Editing a nanobody against a DUF559 domain-containing protein from Sphingomonadales

Target sequence: MKRARYMRKNMTLPEVLLWQQIKGKKPKFRKQYPIGDYVVDFACTAARLLVEIDGKAHDMGDNPQRDIARQQLLEAKGWSVLRIPASEVLADPSAIAEGLLRKVSDQ

Starting nanobody sequence: QVQLVESGGGLVQVGGSLRLSCVVSGSDGDIIVAGWYRQAPGKRREMVADIFVGGFTHYAGSVKGRFTISRDNAKKTSYLQMNNVKPEDTGVYYCRLFSRDSYWGQGTQVTVSS

Predicted complex (target, then binder):
């Protein structure tokens, strides 16, 4: 018997660290936000900001063409897309979170 | 207290280049994000570029490939290099800083003329 498994059910370490800093704050962020055929790492709908954490996980291939097309689609729908290197989140997740929260508060 | 001083604004011809500077005086902690925003007459202030503490950058689609944000941590200065400017780049450019608090500069006018 085979159970279906969905991608993005478990967050990576950088995603967990960032989420722990932004969850419950205002403006509200949502994790693993579905949009079209994609699930983005975080979203602030009030600011129309999508956040992706770019990792060099061993199993993540570089697919720049697919990443470009995905970002262009999201931007065409009126979203701003911010890509944050996983290494930056790991180095100082509270600083990244503070920058995000302040950026989305000042609209 | 922290103060931001922009410089480098002025008149520039279409297709030309201009470099804006933002010098930070004072300190309330580490600079987490430095940025540039702009406001054209009758429009909302919009993000142009951000640079985060680790050096990664984020650009508005309208300036990607033409503008470059950078910073010099030793001089506590952020820069916006504006290349191949267009009439729609005309506006007041504000530097912005996120450290312990958030701060705005007073703005510098950029006018693109044909």
């Amino acid at each position: 018997m085979k159970r279906a498994r969905y991608m993005r059910k478990n967050m990576t370490l950088p995603e967990v660290l960032l989420w722990q800093q932004i969850k419950g704050k205002k403006p509200k962020f949502r994790k693993q936000y579905p949009i079209g055929d994609y699930v983005v790492d975080f979203a602030c709908t009030a600011a129309r900001l999508l956040v992706e954490i770019d990792g060099k996980a061993h199993d993540m291939g570089d697919n720049p063409q697919r990443d470009i097309a995905r970002q262009q689609l999201l931007e065409a729908k009126g979203w701003s897309v911010l890509r944050i290197p996983a290494s930056e989140v790991l180095a100082d997740p509270s600083a990244i979170a503070e920058g995000l929260l302040r950026k989305v508060s000042d609209q | 207290q922290v103060q931001l001083v922009e410089s480098g604004g002025g008149l520039v011809q279409v297709g030309g280049s201009l470099r804006l500077s933002c010098v930070v005086s004072g300190s309330d902690g580490d600079i987490i994000v430095a940025g540039w925003y702009r406001q054209a007459p009758g429009k909302r202030r919009e993000m142009v570029a951000d640079i985060f503490v680790g050096g990664f950058t984020h650009y508005a689609g309208s300036v990607k490939g033409r503008f470059t944000i950078s910073r010099d941590n030793a001089k506590k200065t952020s820069y916006l290099q504006m290349n191949n400017v267009k009439p729609e780049d005309t506006g007041v450019y504000y530097c912005r800083l996120f450290s312990r608090d958030s701060y705005w500069g007073q703005g510098t006018q950029v006018t693109v003329s044909s």

The site combines target helices, which supply Glu88, Ile96, Glu98, Leu100, Arg102, Lys103 and Asp106, with a strand from Val81 to Pro85. At the start, the binder's CDR2 lies against the strand and its CDR3 against Arg102 and Lys103. Binder Asp50 and Arg96 form salt bridges with target Lys103 and Asp106, respectively. Numbering is sequential along each chain and follows no antibody scheme.

All structures and changes in binding here are computed, and none is measured. Each design edits the best one so far, called the baseline, and is compared with it.

1. Carrying Phe52Trp, the binder is predicted to bind better than the starting design. In CDR2, Phe52 packs only against target Leu82, whereas the tryptophan also reaches Ile96, Gly99 and Leu100. Its larger ring probably covers more of this nonpolar patch between strand and helix. Binder Lys64 also gains a hydrogen bond to target Gln71. This design becomes the baseline.

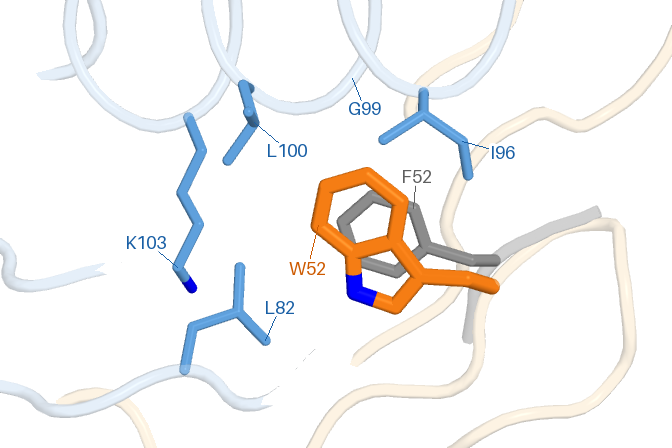
Phe52Trp, with the old side chain in gray, the new one in orange, and target Leu82, Ile96, Gly99, Leu100 and Lys103 in blue. Here and below, any dashes link polar atoms that lie close in one sampled model; the text follows the consensus of the predictions, so the two can differ.

2. Model output for Phe98Tyr: improved binding to the target. This CDR3 ring keeps its packing against target Arg102 and Lys103, and now also packs against and hydrogen-bonds to Asp106. The added hydroxyl appears well placed for that carboxylate, although binder Arg96 loses its packing there. The edit is kept.

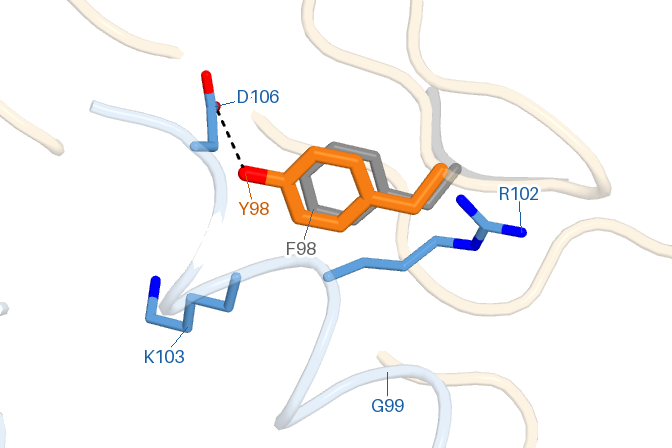
Phe98Tyr with target Gly99, Arg102, Lys103 and Asp106.

3. The way I read the prediction, His58Asn is a gain for binding. In CDR2, the histidine packs against target Val81 and Leu82 and hydrogen-bonds to the Val81 backbone. Asparagine keeps the Leu82 contact and bonds to the Arg83 backbone instead, so a short amide may match the strand edge better. Binder Trp52 also picks up target Lys103. The edit joins the baseline.

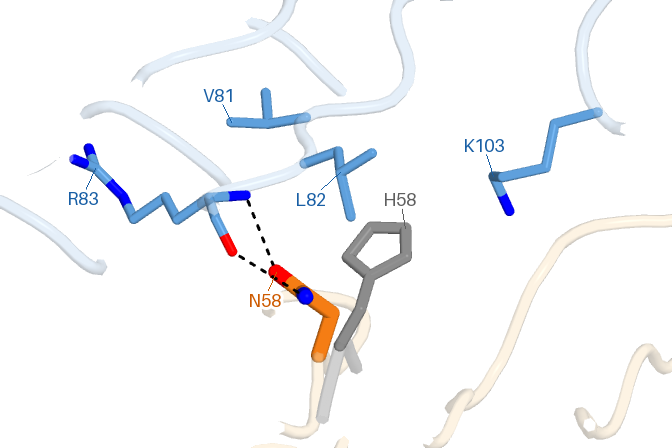
His58Asn with target Val81, Leu82, Arg83 and Lys103.

4. Carrying Ile32Leu, the binder is about level with the baseline in predicted binding. Both isomers pack against target Glu98 from CDR1, so moving the branch point seems to matter little. Binder Trp52 loses its contact with target Lys103 at no evident cost. The baseline stays as it is.

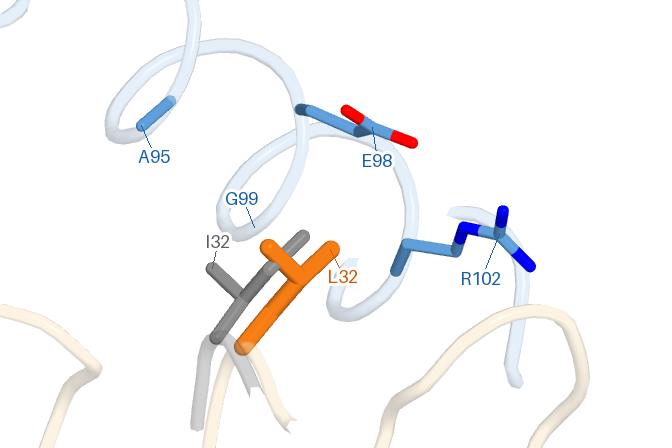
Ile32Leu with target Ala95, Glu98, Gly99 and Arg102.

5. Model output for Tyr98Val, Ser99Val and Ser102Arg together: impaired binding. In CDR3, Val98 still touches target Arg102 but loses the tyrosine's Lys103 packing and Asp106 hydrogen bond. Val99 keeps the backbone bond to target Arg102, while the binder's new Arg102 finds no lasting partner, where serine only grazed the target. The missing ring is a plausible cause, but the three edits cannot be separated. None is kept.

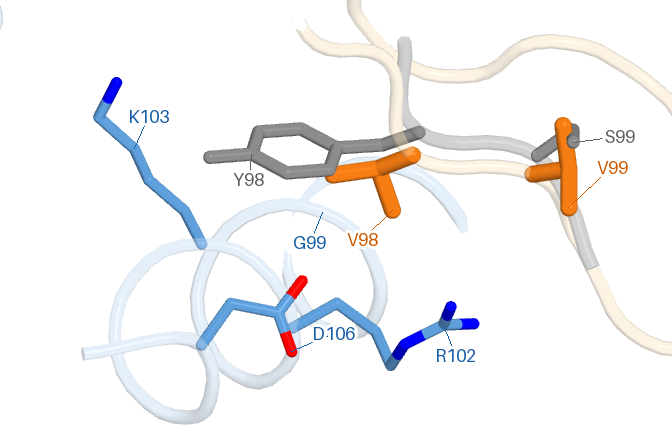
Tyr98Val and Ser99Val with target Gly99, Arg102, Lys103 and Asp106.

6. As I see it, Tyr98Arg is a large predicted loss for binding. No reliable pose emerges, so there are no new contacts to read. The edit removes a ring that lies against target Arg102 and Lys103 and substitutes a positive charge, which those neighbors may repel. Tyr98 stays.

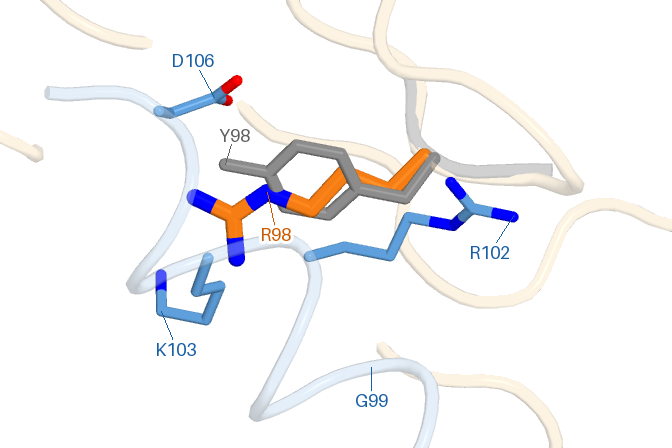
Tyr98Arg, overlaid on the baseline pose, with target Gly99, Arg102, Lys103 and Asp106.

7. Carrying Asp30Arg, Ile32Leu and Asp101Gly, the binder is expected to bind better than the baseline. In CDR1, Asp30 has no stable contact, but arginine forms a salt bridge with Asp92 in a target loop. Leu32 packs against target Ala95 as well as Glu98. In CDR3, Gly101 only brushes target Arg102, as the aspartate does, while binder Ser102 gains a hydrogen bond to it. The new charge pair is an appealing explanation, since Ile32Leu alone changes little, but it is not tested separately. All three edits carry forward.

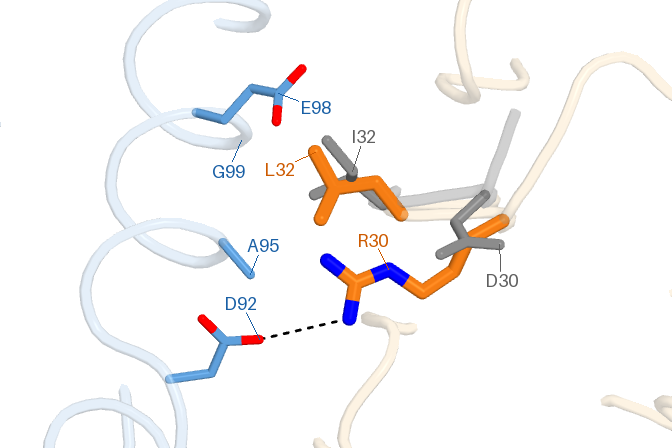
Ile32Leu and Asp30Arg with target Asp92, Ala95, Glu98 and Gly99.

8. Model output for Trp52Tyr: strongly impaired binding. Tyrosine keeps target Leu82 and Lys103 but loses Ile96, Gly99 and Leu100, and the binder shifts on the target. Binder Arg30 trades target Asp92 for Glu88, Leu32 trades Glu98 for Leu100, and Phe56 comes off Ile84. A smaller ring with a polar tip seems a poor fit for this nonpolar patch. Trp52 stays.

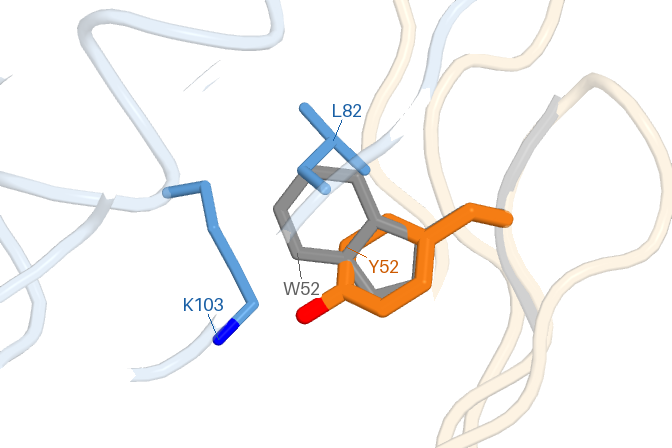
Trp52Tyr, with the baseline binder overlaid on the new pose, beside target Leu82 and Lys103.

9. By my reading, Arg30Leu, Leu32Arg and Asp50Gln together are a large predicted loss. The complex cannot be placed with confidence. The edits remove the binder charges that pair with target Asp92 and Lys103, and put a long cation where leucine packs against target Ala95 and Glu98. Any of these could contribute, and all are dropped.

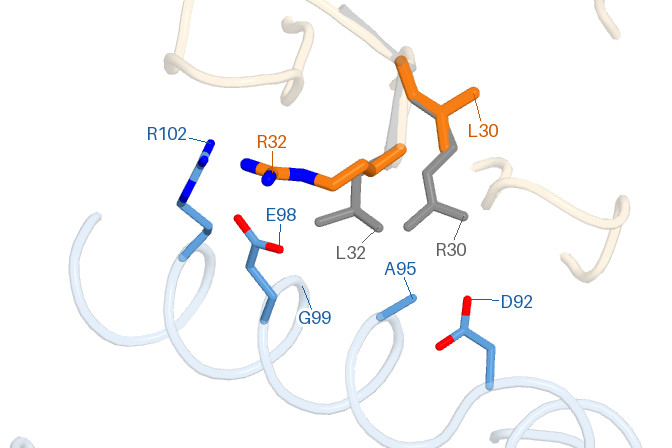
Leu32Arg and Arg30Leu, overlaid on the baseline pose, with target Asp92, Ala95, Glu98, Gly99 and Arg102.

10. Carrying Ser99Pro, the binder falls far below the baseline in predicted binding. This CDR3 position keeps its own backbone hydrogen bond to target Arg102, but binder Arg100 and Ser102 lose theirs, and Tyr98 loses its bond to target Asp106. Proline restricts the backbone and may bend the loop away from the shape those bonds need. Ser99 stays.

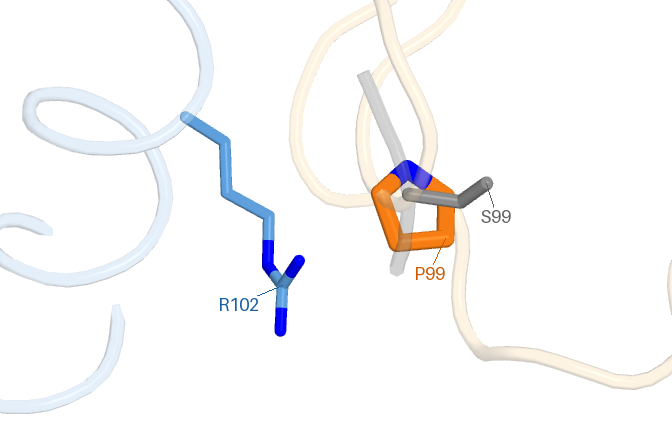
Ser99Pro, with the baseline binder overlaid on the new pose, beside target Arg102.

11. Model output for Asn58Gln, Tyr59Lys and Ser99Asn: much weaker binding. Gln58 keeps the strand contacts and adds packing against target Arg83, and Asn99 keeps the backbone bond to target Arg102. Lys59 in CDR2, however, hardly reaches target Gln71, with which Tyr59 makes a backbone hydrogen bond. Binder Trp52 also loses target Ile96, and Ser102 loses its hydrogen bond. The losses are scattered and cannot be assigned to one edit. The baseline stands.

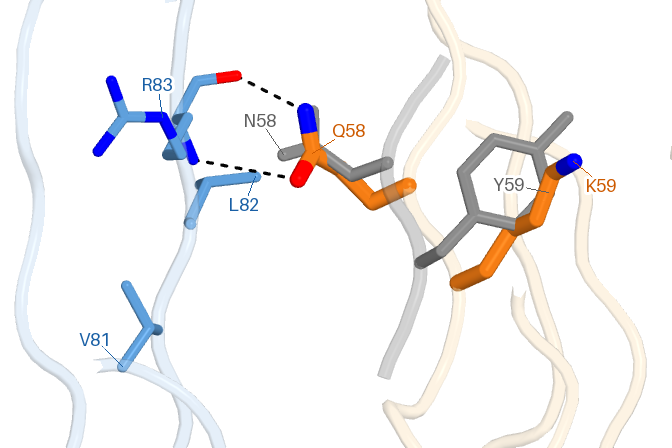
Asn58Gln and Tyr59Lys with target Val81, Leu82 and Arg83.

12. To my eye, Gly101Tyr is a non-event for predicted binding. Either residue only skims target Arg102, so this CDR3 position probably has room for a ring but no use for one. Binder Tyr37 gains a hydrogen bond to target Lys103, while Trp52 loses that lysine and Ser102 loses its bond to target Arg102. Gly101 stays.

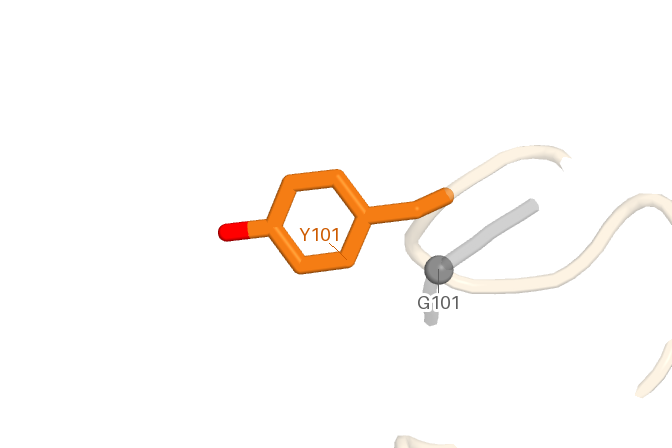
Gly101Tyr, with no target residue near enough to be drawn.

13. Carrying Arg30Pro, Trp52Phe and Asn58Phe, the binder is predicted to bind far worse than the baseline. Pro30 gives up the salt bridge to target Asp92, and Phe52 falls short of Ile96. Phe58 packs along target Leu82, Arg83 and Ile84, but its ring cannot hydrogen-bond to the strand. New contacts elsewhere with target Arg102 and Lys103 apparently do not compensate. The edits at 52 and 58 replace residues that each helped earlier, though their shares of this loss are unknown. None is kept.

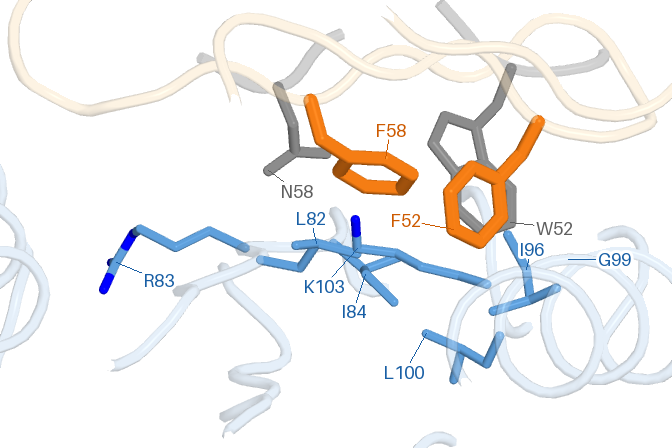
Trp52Phe and Asn58Phe with target Leu82, Arg83, Ile84, Ile96, Gly99, Leu100 and Lys103.

14. Model output for Leu32Pro: severely impaired binding. Proline makes no lasting contact where leucine packs against target Ala95 and Glu98. The binder also loses the bridge from Arg30 to target Asp92 and the bond from Tyr98 to target Asp106. This spread suggests that proline distorts CDR1 and unsettles the wider interface. Leu32 stays.

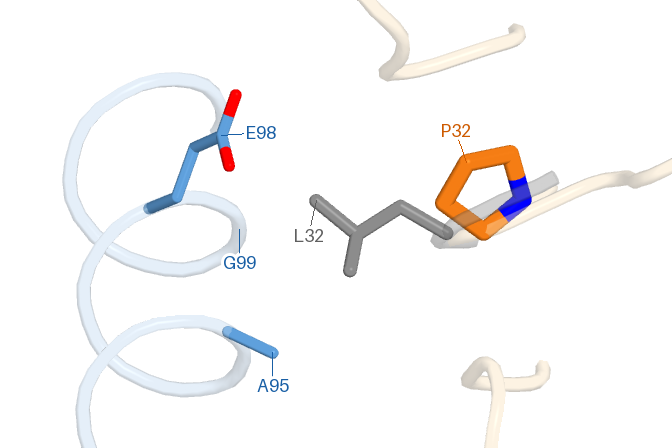
Leu32Pro with target Ala95, Glu98 and Gly99.

15. The way I see it, Tyr98Lys is a large loss for modelled binding. Lysine still packs against target Arg102 and Lys103, bonds to the Arg102 backbone and forms a salt bridge with Asp106. These favorable-looking contacts do not explain the result. Taken with Tyr98Arg, it suggests that a flexible cation between two positive target residues is a poor substitute for a ring. Tyr98 stays.

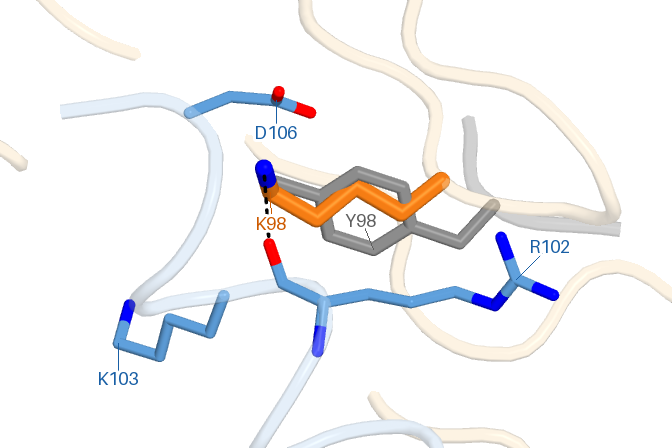
Tyr98Lys with target Arg102, Lys103 and Asp106.

16. Carrying Ser99Arg, the binder is much weaker than the baseline in predicted binding. The backbone bond to target Arg102 survives, but the long side chain adds no contact. Binder Tyr98 and Ser102 lose their hydrogen bonds to target Asp106 and Arg102, as they do with Ser99Pro, and small gains at binder Tyr37 and Arg96 seem not to offset this. Serine may simply suit the shape of the loop. The edit is dropped.

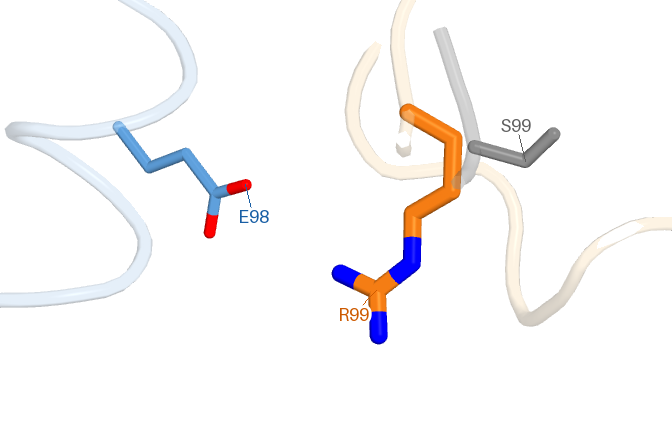
Ser99Arg with target Glu98.

The best design overall is design 7, which carries Asp30Arg, Ile32Leu, Phe52Trp, His58Asn, Phe98Tyr and Asp101Gly. It is predicted to bind far better than the starting nanobody, with a confidently modelled interface.

Final sequence: QVQLVESGGGLVQVGGSLRLSCVVSGSDGRILVAGWYRQAPGKRREMVADIWVGGFTNYAGSVKGRFTISRDNAKKTSYLQMNNVKPEDTGVYYCRLYSRGSYWGQGTQVTVSS

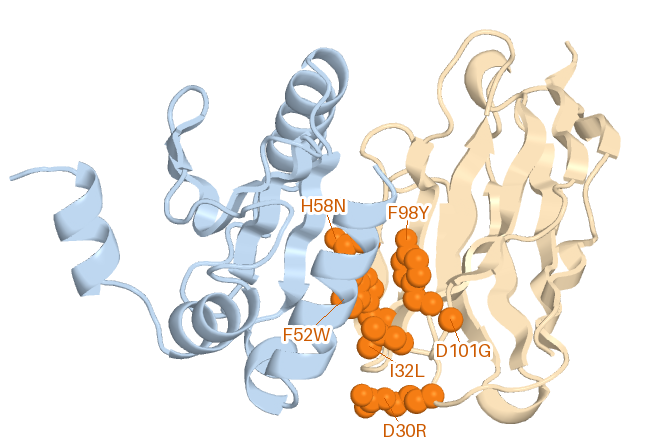
The whole final complex, with the target in pale blue, the binder in pale orange and the side chains that differ from the start as orange spheres.

Against this target, the predictions favor three binder residues, each supported by a single edit. Tryptophan at 52 supplies a broad ring for target Leu82, Ile96, Gly99 and Leu100. Asparagine at 58 supplies a short amide for the strand backbone at Arg83. Tyrosine at 98 lies against target Arg102 and Lys103 and offers its hydroxyl to Asp106.

Around these, the favored design has leucine at 32, where isoleucine does about as well in an earlier baseline, and a small serine at 99, in a loop that hydrogen-bonds to target Arg102. Binder Phe56 covers target Ile84 and Pro85, while Tyr59, Gly61 and Lys64 hydrogen-bond to the helix bearing Gln71. Salt bridges join binder Arg30, Asp50 and Arg96 to target Asp92, Lys103 and Asp106, respectively, though none is tested alone. Position 101 accepts either glycine or tyrosine.

The predictions disfavor smaller rings at 52, positive side chains at 98, and proline at 32 or 99. Every design that replaces Ser99 is also predicted to bind worse, with proline and arginine each enough on its own.